Editing an antibody against a Zooshikella cold shock domain protein

The target was a cold shock domain-containing protein from Zooshikella: MNTQCVGHVKWYCQNNGIGCIDIDGVIQVYINHSSFKEPGRYQLTPGQEVRLLLSRKGKGTHLASHVSPI

The starting antibody Fv, numbered sequentially along each chain, was: VH: QVQLVQSGAEVKKPGSSVKVSCKAFGGSISNLVLSWVRQAPGQGLEWMGRISALFDAANYAQKFQGRVTLIADKSTNTAYMELSSLRSEDTAVYYCAGVRSGTRHLSLEIWGQGTMVTVSS VL: DIQMTQSPSSLSASVGDRVTITCRASQGISNYLAWYQQKPEKAPKSLIYAASSLESGVPSRFSGSGSGTDFTLTISSLQPEDFATYYCQQDYNVPATFGGGTKVEIK

Predicted complex (target, then binder):
């Protein structure tokens, strides 16, 4: 089940295209280039707001998809 | 605006458990991230944990891991904090407090009135 | 855990004084810092989020500053209703720890 939500960048490594999104201080989800809604090179900064689809993959495990900067 | 109303004061014996309720009015708990904070008499504030009803997810301070359980019941629009194996040092006022889901900050903008829990022989 | 060291633990000041309260984090927390006011026998009230952003309805005499490890709450002109205990809190990492508090007494 996919839930559209708002998250905030915890950290992002621009060189590797990987990062971590915090959702409400209860879920942290890792992202990579395939997590983004549109292909491209992104510059994300800590605290930046993003929209995403969050899917639950088991107890305590989440995946992010369709990530887009707001 | 959203208001949080907590259950009444409780007196408990050491070794027992307590379950404090926090009911939301004027909005759904699914739109809130709820934290639980306690304050022993004459002491400062101590963060215990937080829960998102929307994601059914909670995080706990390590100090309380294994003794505290946070619950969100969307059907009654009520959150609960259950603390087990009570000791005299658990005597405190217990607050529920929250912020709207999806905000960058987790500053506790909405506070319940507090629930005094006294643990004594 | 991130420790939040607040100073002073208490202070006395006169109406109209400028009051400064500091909060130091044991590691960098960027601007993930909030300030609260608590009056006796009342729940805390949020004053400032994100280190410097004033909550709605909070008087403009309150301001926050800082980033990283060192943070300050300033009351530019102390009023009688500002008698309270003030707490900082980090919301960077779990547990979202509070400072020890600063009791402000009006002479």
């Amino acid at each position: 089940m996919n839930t559209q939500c708002v998250g905030h960048v915890k950290w992002y490594c621009q060189n590797n295209g990987i990062g971590c999104i915090d959702i409400d201080g209860v879920i942290q989800v890792y992202i990579n280039h395939s997590s983004f809604k549109e292909p491209g090179r992104y510059q994300l900064t800590p605290g930046q707001e993003v929209r995403l689809l969050l899917s639950r993959k088991g107890k305590g495990t989440h995946l992010a998809s369709h990530v887009s900067p707001i | 605006q959203v208001q949080l109303v907590q259950s009444g004061a409780e007196v408990k014996k050491p070794g027992s458990s307590v379950k404090v309720s926090c009911k939301a009015f004027g909005g759904s708990i699914s739109n809130l991230v709820l934290s639980w904070v306690r304050q022993a008499p004459g002491q400062g504030l101590e963060w215990m944990g937080r829960i998102s009803a929307l994601f059914d997810a909670a995080n706990y301070a390590q100090k309380f891991q294994g003794r505290v359980t946070l619950i969100a019941d969307k059907s009654t629009n009520t959150a609960y904090m259950e603390l087990s194996s009570l000791r005299s040092e658990d005597t405190a006022v217990y607050y529920c407090a929250g912020v709207r889901s999806g905000t960058r900050h987790l500053s506790l903008e909405i506070w319940g009135q507090g629930t005094m829990v006294t643990v004594s022989s | 855990d991130i420790q939040m060291t607040q100073s002073p633990s208490s202070l006395s000041a006169s109406v109209g004084d400028r009051v400064t309260i500091t909060c130091r984090a044991s590691q960098g927390i960027s601007n993930y810092l909030a300030w609260y006011q608590q009056k006796p026998e009342k729940a805390p009230k949020s004053l400032i989020y994100a280190a410097s952003s004033l909550e709605s309805g909070v008087p403009s005499r309150f301001s926050g500053s800082g980033s990283g490890t060192d943070f300050t709450l300033t009351i530019s002109s102390l009023q009688p209703e500002d008698f309270a205990t003030y707490y900082c809190q980090q919301d960077y990492n779990v547990p979202a720890t509070f400072g020890g508090g600063t009791k402000v007494e009006i002479k």

All structures and binding outcomes here were computed, not measured.

The first trial, VH L106F + VL Y32D, was expected to leave affinity about level with the starting design, which remained the baseline (the best design so far). In CDR-H3, phenylalanine rested against target D24 just as leucine had. VL Y32 had only grazed target V9 and G47, so it probably had little to lose.

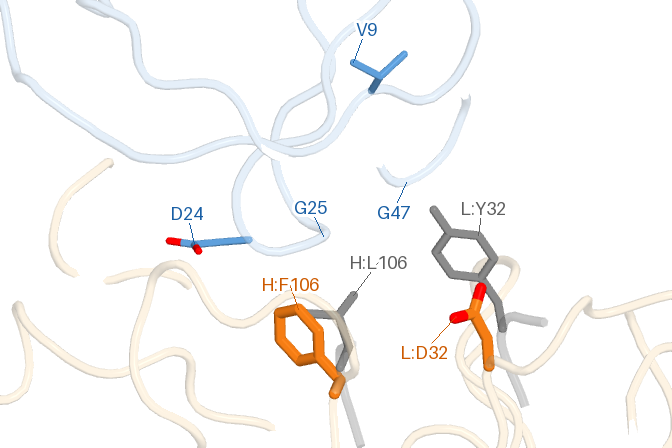
VH L106F + VL Y32D, with old side chains gray, new ones orange, and target V9, D24, G25 and G47 blue. Here and below, any dashes link polar atoms that lie close in one sampled model; the discussion ignores those that don't recur across predictions.

Next came VH S52R + F55R + A57Y + N59S, and honestly, the prediction looked like a big step backward. These CDR-H2 positions had covered a largely hydrophobic patch including target I23, V26 and I27. Two arginines plausibly suited it poorly, but the variant could not be placed reliably.

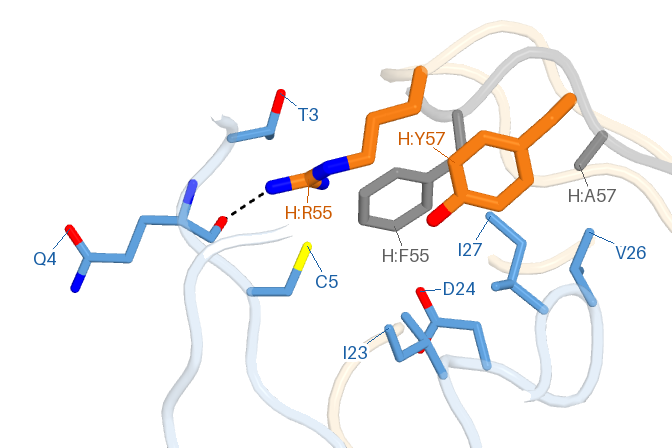
VH F55R + A57Y near target T3, C5, I23, V26 and I27.

For VH F55L + S101K + R104L + VL Y32D, predicted affinity was lower than the baseline's. VH K101 formed a salt bridge with target D24, but VH G102 lost its backbone hydrogen bond there, and VH 104 moved from target H8 and G47 to E49. The new charge pair apparently could not offset the rearrangement.

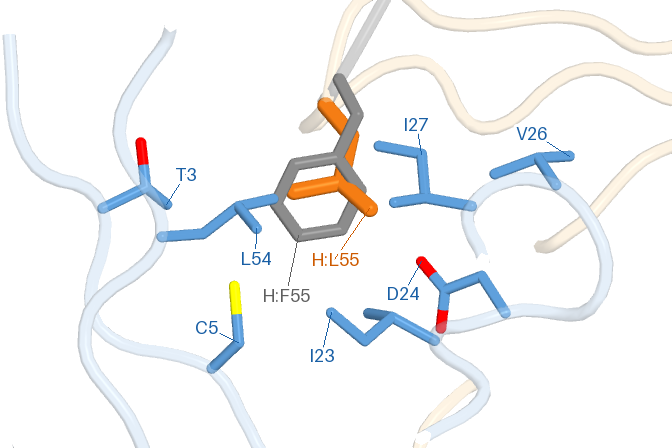
VH F55L near target I23, D24 and I27.

Variant VH F55L + T103Q behaved as an improved binder in the model and became the baseline. Leucine kept phenylalanine's hydrophobic contacts with target I23 and I27 while giving up target T3, C5 and L54, and neighboring VH L54 picked up target T3. VH Q103 only brushed target H8 and D24. Neither edit could be credited alone.

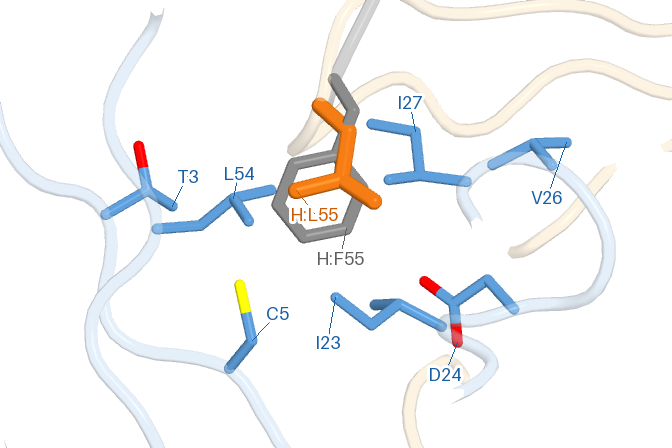
VH F55L with target T3, C5, I23, I27 and L54.

VH L54Y + R104L was expected to raise affinity, and both edits were carried forward. Tyrosine kept the contact with target T3 and added a hydrogen bond to the backbone of target Q4, something a leucine side chain cannot offer. VH L104 lay against target H8 and G47 as arginine had, suggesting that this spot needed no positive charge.

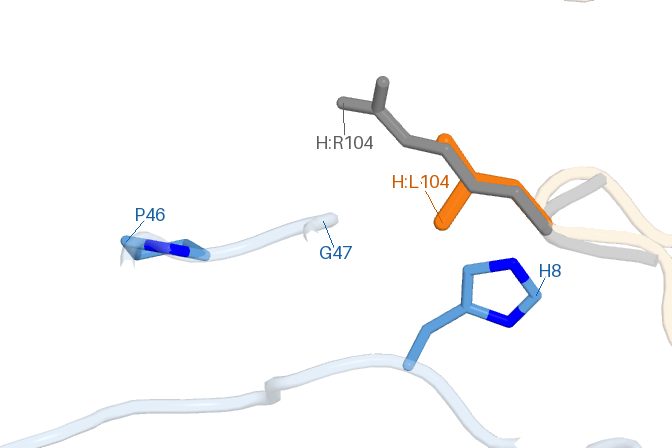
VH R104L beside target H8, P46 and G47.

The VH L55V + A57P + S101T + G102I mutant honestly looked like a large predicted setback, with no dependable binding geometry. In the baseline, VH L55 and A57 had covered target I23, V26 and I27, while the VH G102 backbone bonded to target D24. Adding proline and removing glycine may have distorted both loops.

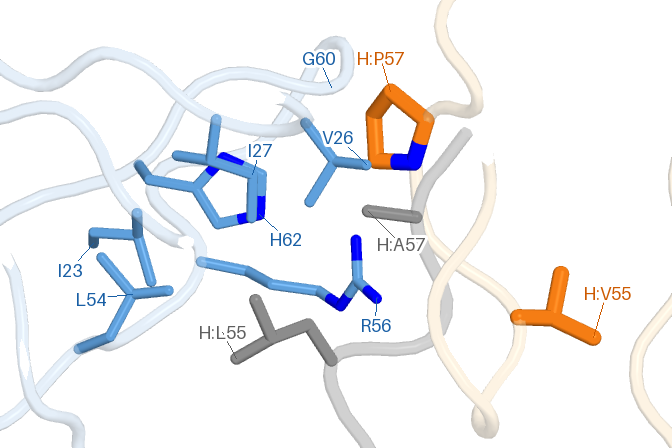
VH L55V + A57P, laid onto the earlier design's pose, near target I23, V26, I27 and R56.

With VH L55K + L104H, computed affinity fell far below the baseline's. Lysine still reached target I23 and I27, but brought a charge to hydrophobic surroundings, a likely cost. Histidine kept target H8 and lost G47, and the bond from VH Y54 to target Q4 disappeared.

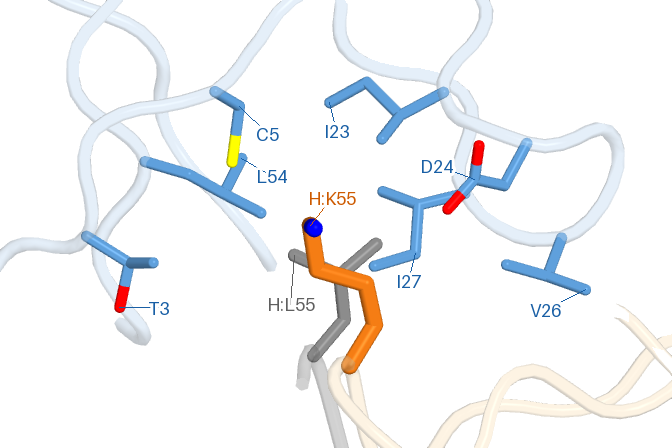
VH L55K near target C5, I23 and I27.

Variant VH R50I + S52D + D56G + G102T was modelled as a badly compromised binder, with no trustworthy placement. VH R50 had hydrogen-bonded to the backbone of target G25, and the backbones of VH D56 and G102 to target R56 and D24, respectively. Isoleucine could not supply arginine's bond, and VH D52 may have repelled target D24.

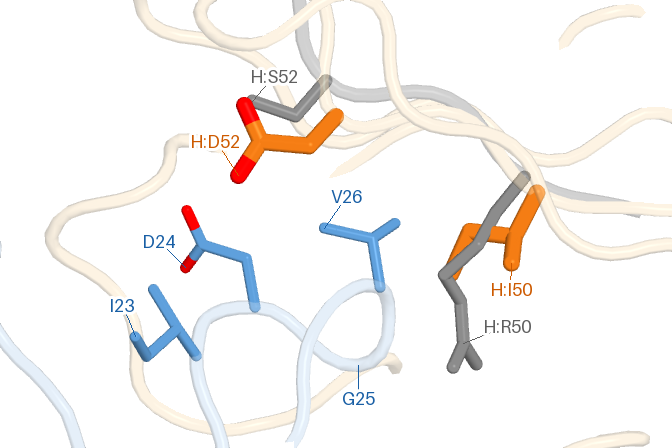
VH R50I + S52D, overlaid on the earlier design's pose, near target D24, G25 and V26.

VH V33N + I51W was expected to lower affinity sharply. In CDR-H1, asparagine added hydrogen bonds to target D24 where valine had simply packed. Tryptophan found no stable target contact, however, and VH Y54 shifted from target T3 and Q4 to V6. The bulky ring may have displaced CDR-H2.

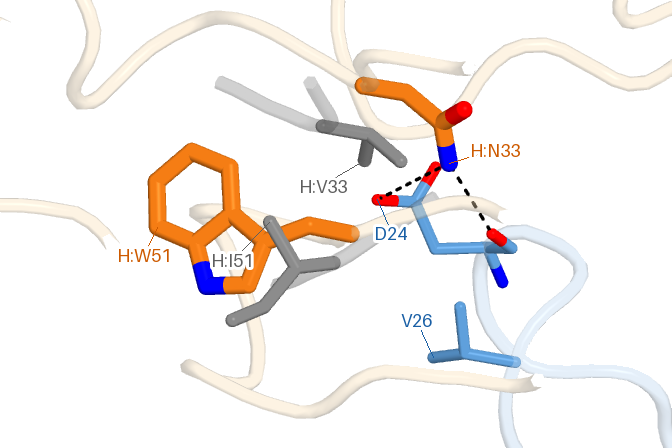
VH V33N + I51W beside target D24 and V26.

Then came VH V33Y + S52Y + L104Q + VL Y32N, which frankly looked like a major step backward in the prediction. No reliable complex emerged. VH V33 and S52 had been small residues near target D24, so two tyrosines may have crowded that target loop.

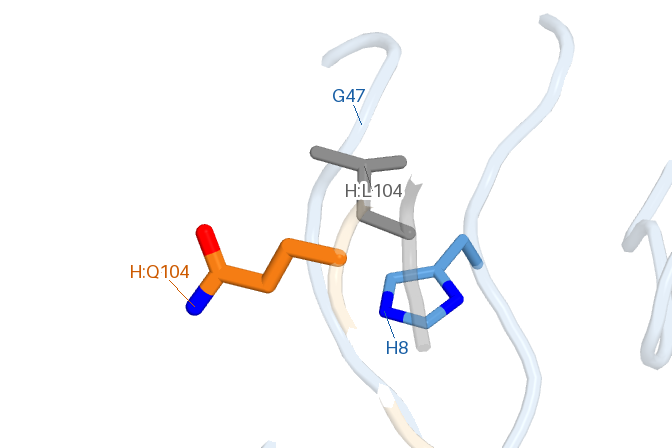
VH L104Q, placed on the earlier design's pose, beside target H8 and G47.

For VH L34I + I51Y + S101R + VL V94N, predicted affinity was higher, making this the baseline. In CDR-L3, valine had only skimmed target G25, whereas asparagine hydrogen-bonded to its backbone. VL N93 gained a bond to target K10, though VH N59 lost its bond to target G25. The edited VH residues hardly met the target, so VL N94 offered the most visible explanation, although it was never tested alone.

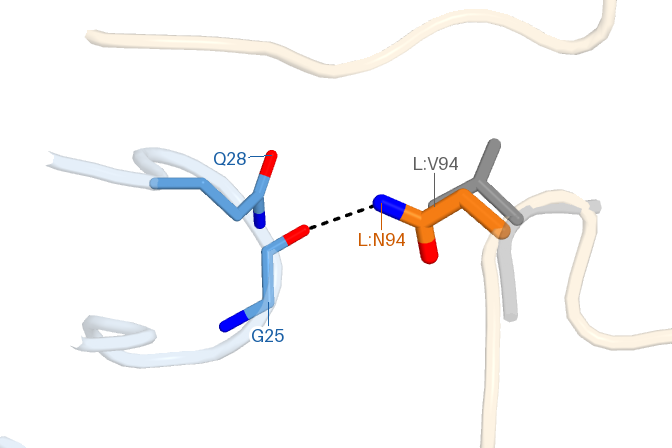
VL V94N near target G25 and Q28.

Variant VH G102F + L104Y behaved as a much weaker binder in the model. VH 102 traded its backbone bond to target D24 for one to H8, and its new ring met target V6. Tyrosine kept leucine's partners, while VH D56 lost its bond to target R56. Replacing the flexible glycine may have reshaped CDR-H3.

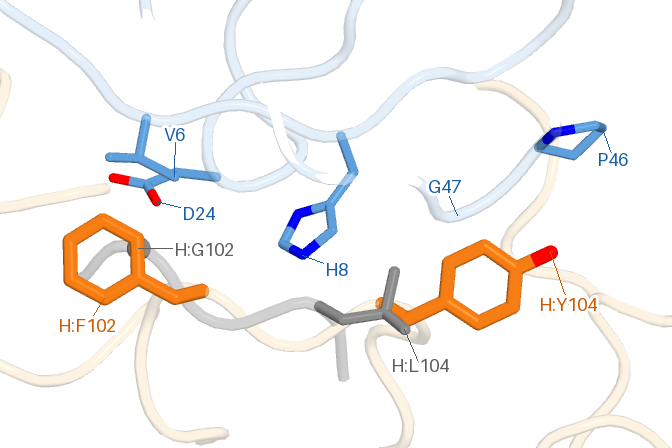
VH G102F + L104Y with target V6, H8, D24 and G47.

VH R50Y + S52N + VL N93K + N94A was expected to reduce affinity. The hydrogen bonds from VH R50 and VL N94 to target G25 vanished, as did that from VL N93 to target K10, which a second lysine might repel. A new bond from VH N52 to target D24 apparently fell short of compensating.

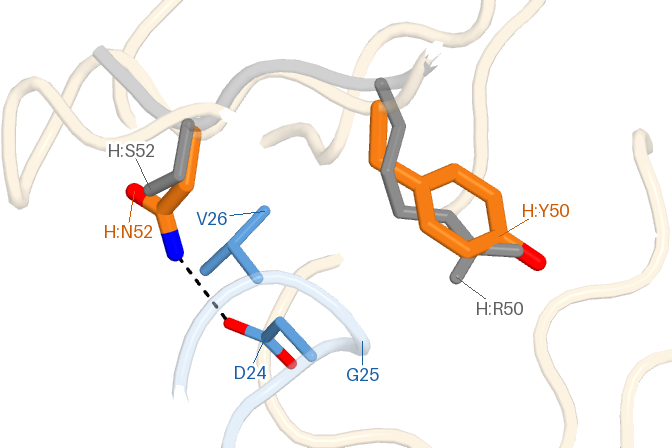
VH R50Y + S52N beside target D24, G25 and V26.

The VH L104Y + VL Y92Q mutant honestly looked like a steep drop in predicted affinity. Tyrosine still touched target H8 and G47, and glutamine kept the backbone bond to target K10, so the local contacts did not explain it. Elsewhere, VH L55 and D56 lost their bonds to target R56, and VL N93 its bond to target K10.

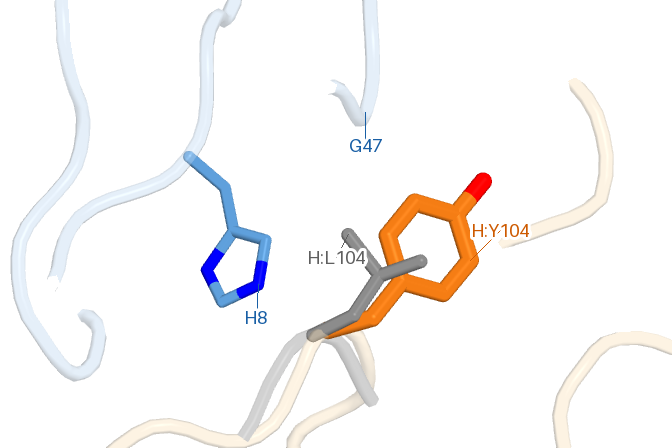
VH L104Y beside target H8 and G47.

For VH Y54L + L104Q, computed affinity was below the baseline's. Leucine gave up tyrosine's hold on target T3 and Q4, and VH L55 slipped off target I23. Glutamine retained target H8 and G47, and VH R101 gained a salt bridge with target D24, so the CDR-H2 losses seemed the likelier cause.

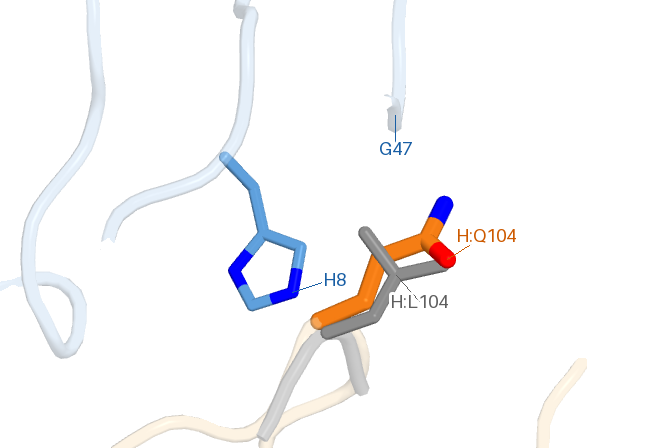
VH L104Q near target H8 and G47.

The best design carried VH L34I + I51Y + L54Y + F55L + S101R + T103Q + R104L + VL V94N. It had a confidently modelled interface and was predicted to bind far better than the start: VH: QVQLVQSGAEVKKPGSSVKVSCKAFGGSISNLVISWVRQAPGQGLEWMGRYSAYLDAANYAQKFQGRVTLIADKSTNTAYMELSSLRSEDTAVYYCAGVRRGQLHLSLEIWGQGTMVTVSS VL: DIQMTQSPSSLSASVGDRVTITCRASQGISNYLAWYQQKPEKAPKSLIYAASSLESGVPSRFSGSGSGTDFTLTISSLQPEDFATYYCQQDYNNPATFGGGTKVEIK

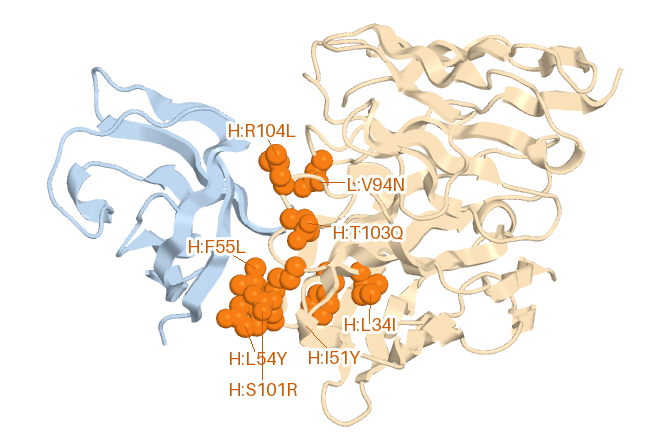
The final complex, with the target pale blue, the binder pale orange, and side chains changed from the start as orange spheres.

Because edits always came in groups, the lessons for single positions are inferences. The predictions favored tyrosine at VH 54 to reach target T3 and Q4, nonpolar VH L55 and A57 over target I23, V26 and I27, and leucine at VH 104 against target H8 and G47. They also favored hydrogen-bond donors, VH R50 and VL N94, at target G25, and asparagine at VL 93 for target K10. VH V33 and L106 flanked target D24, while backbone bonds joined VH G102 to target D24, VH L55 and D56 to target R56, and VL Y92 to target K10.

The predictions disfavored variants that put positive charge at VH 55, enlarged VH S52, or replaced VH R50 or G102. Extra hydrogen bonds or salt bridges to target D24 repeatedly appeared in variants predicted to be weaker, so they seemed a poor trade for contacts already in place.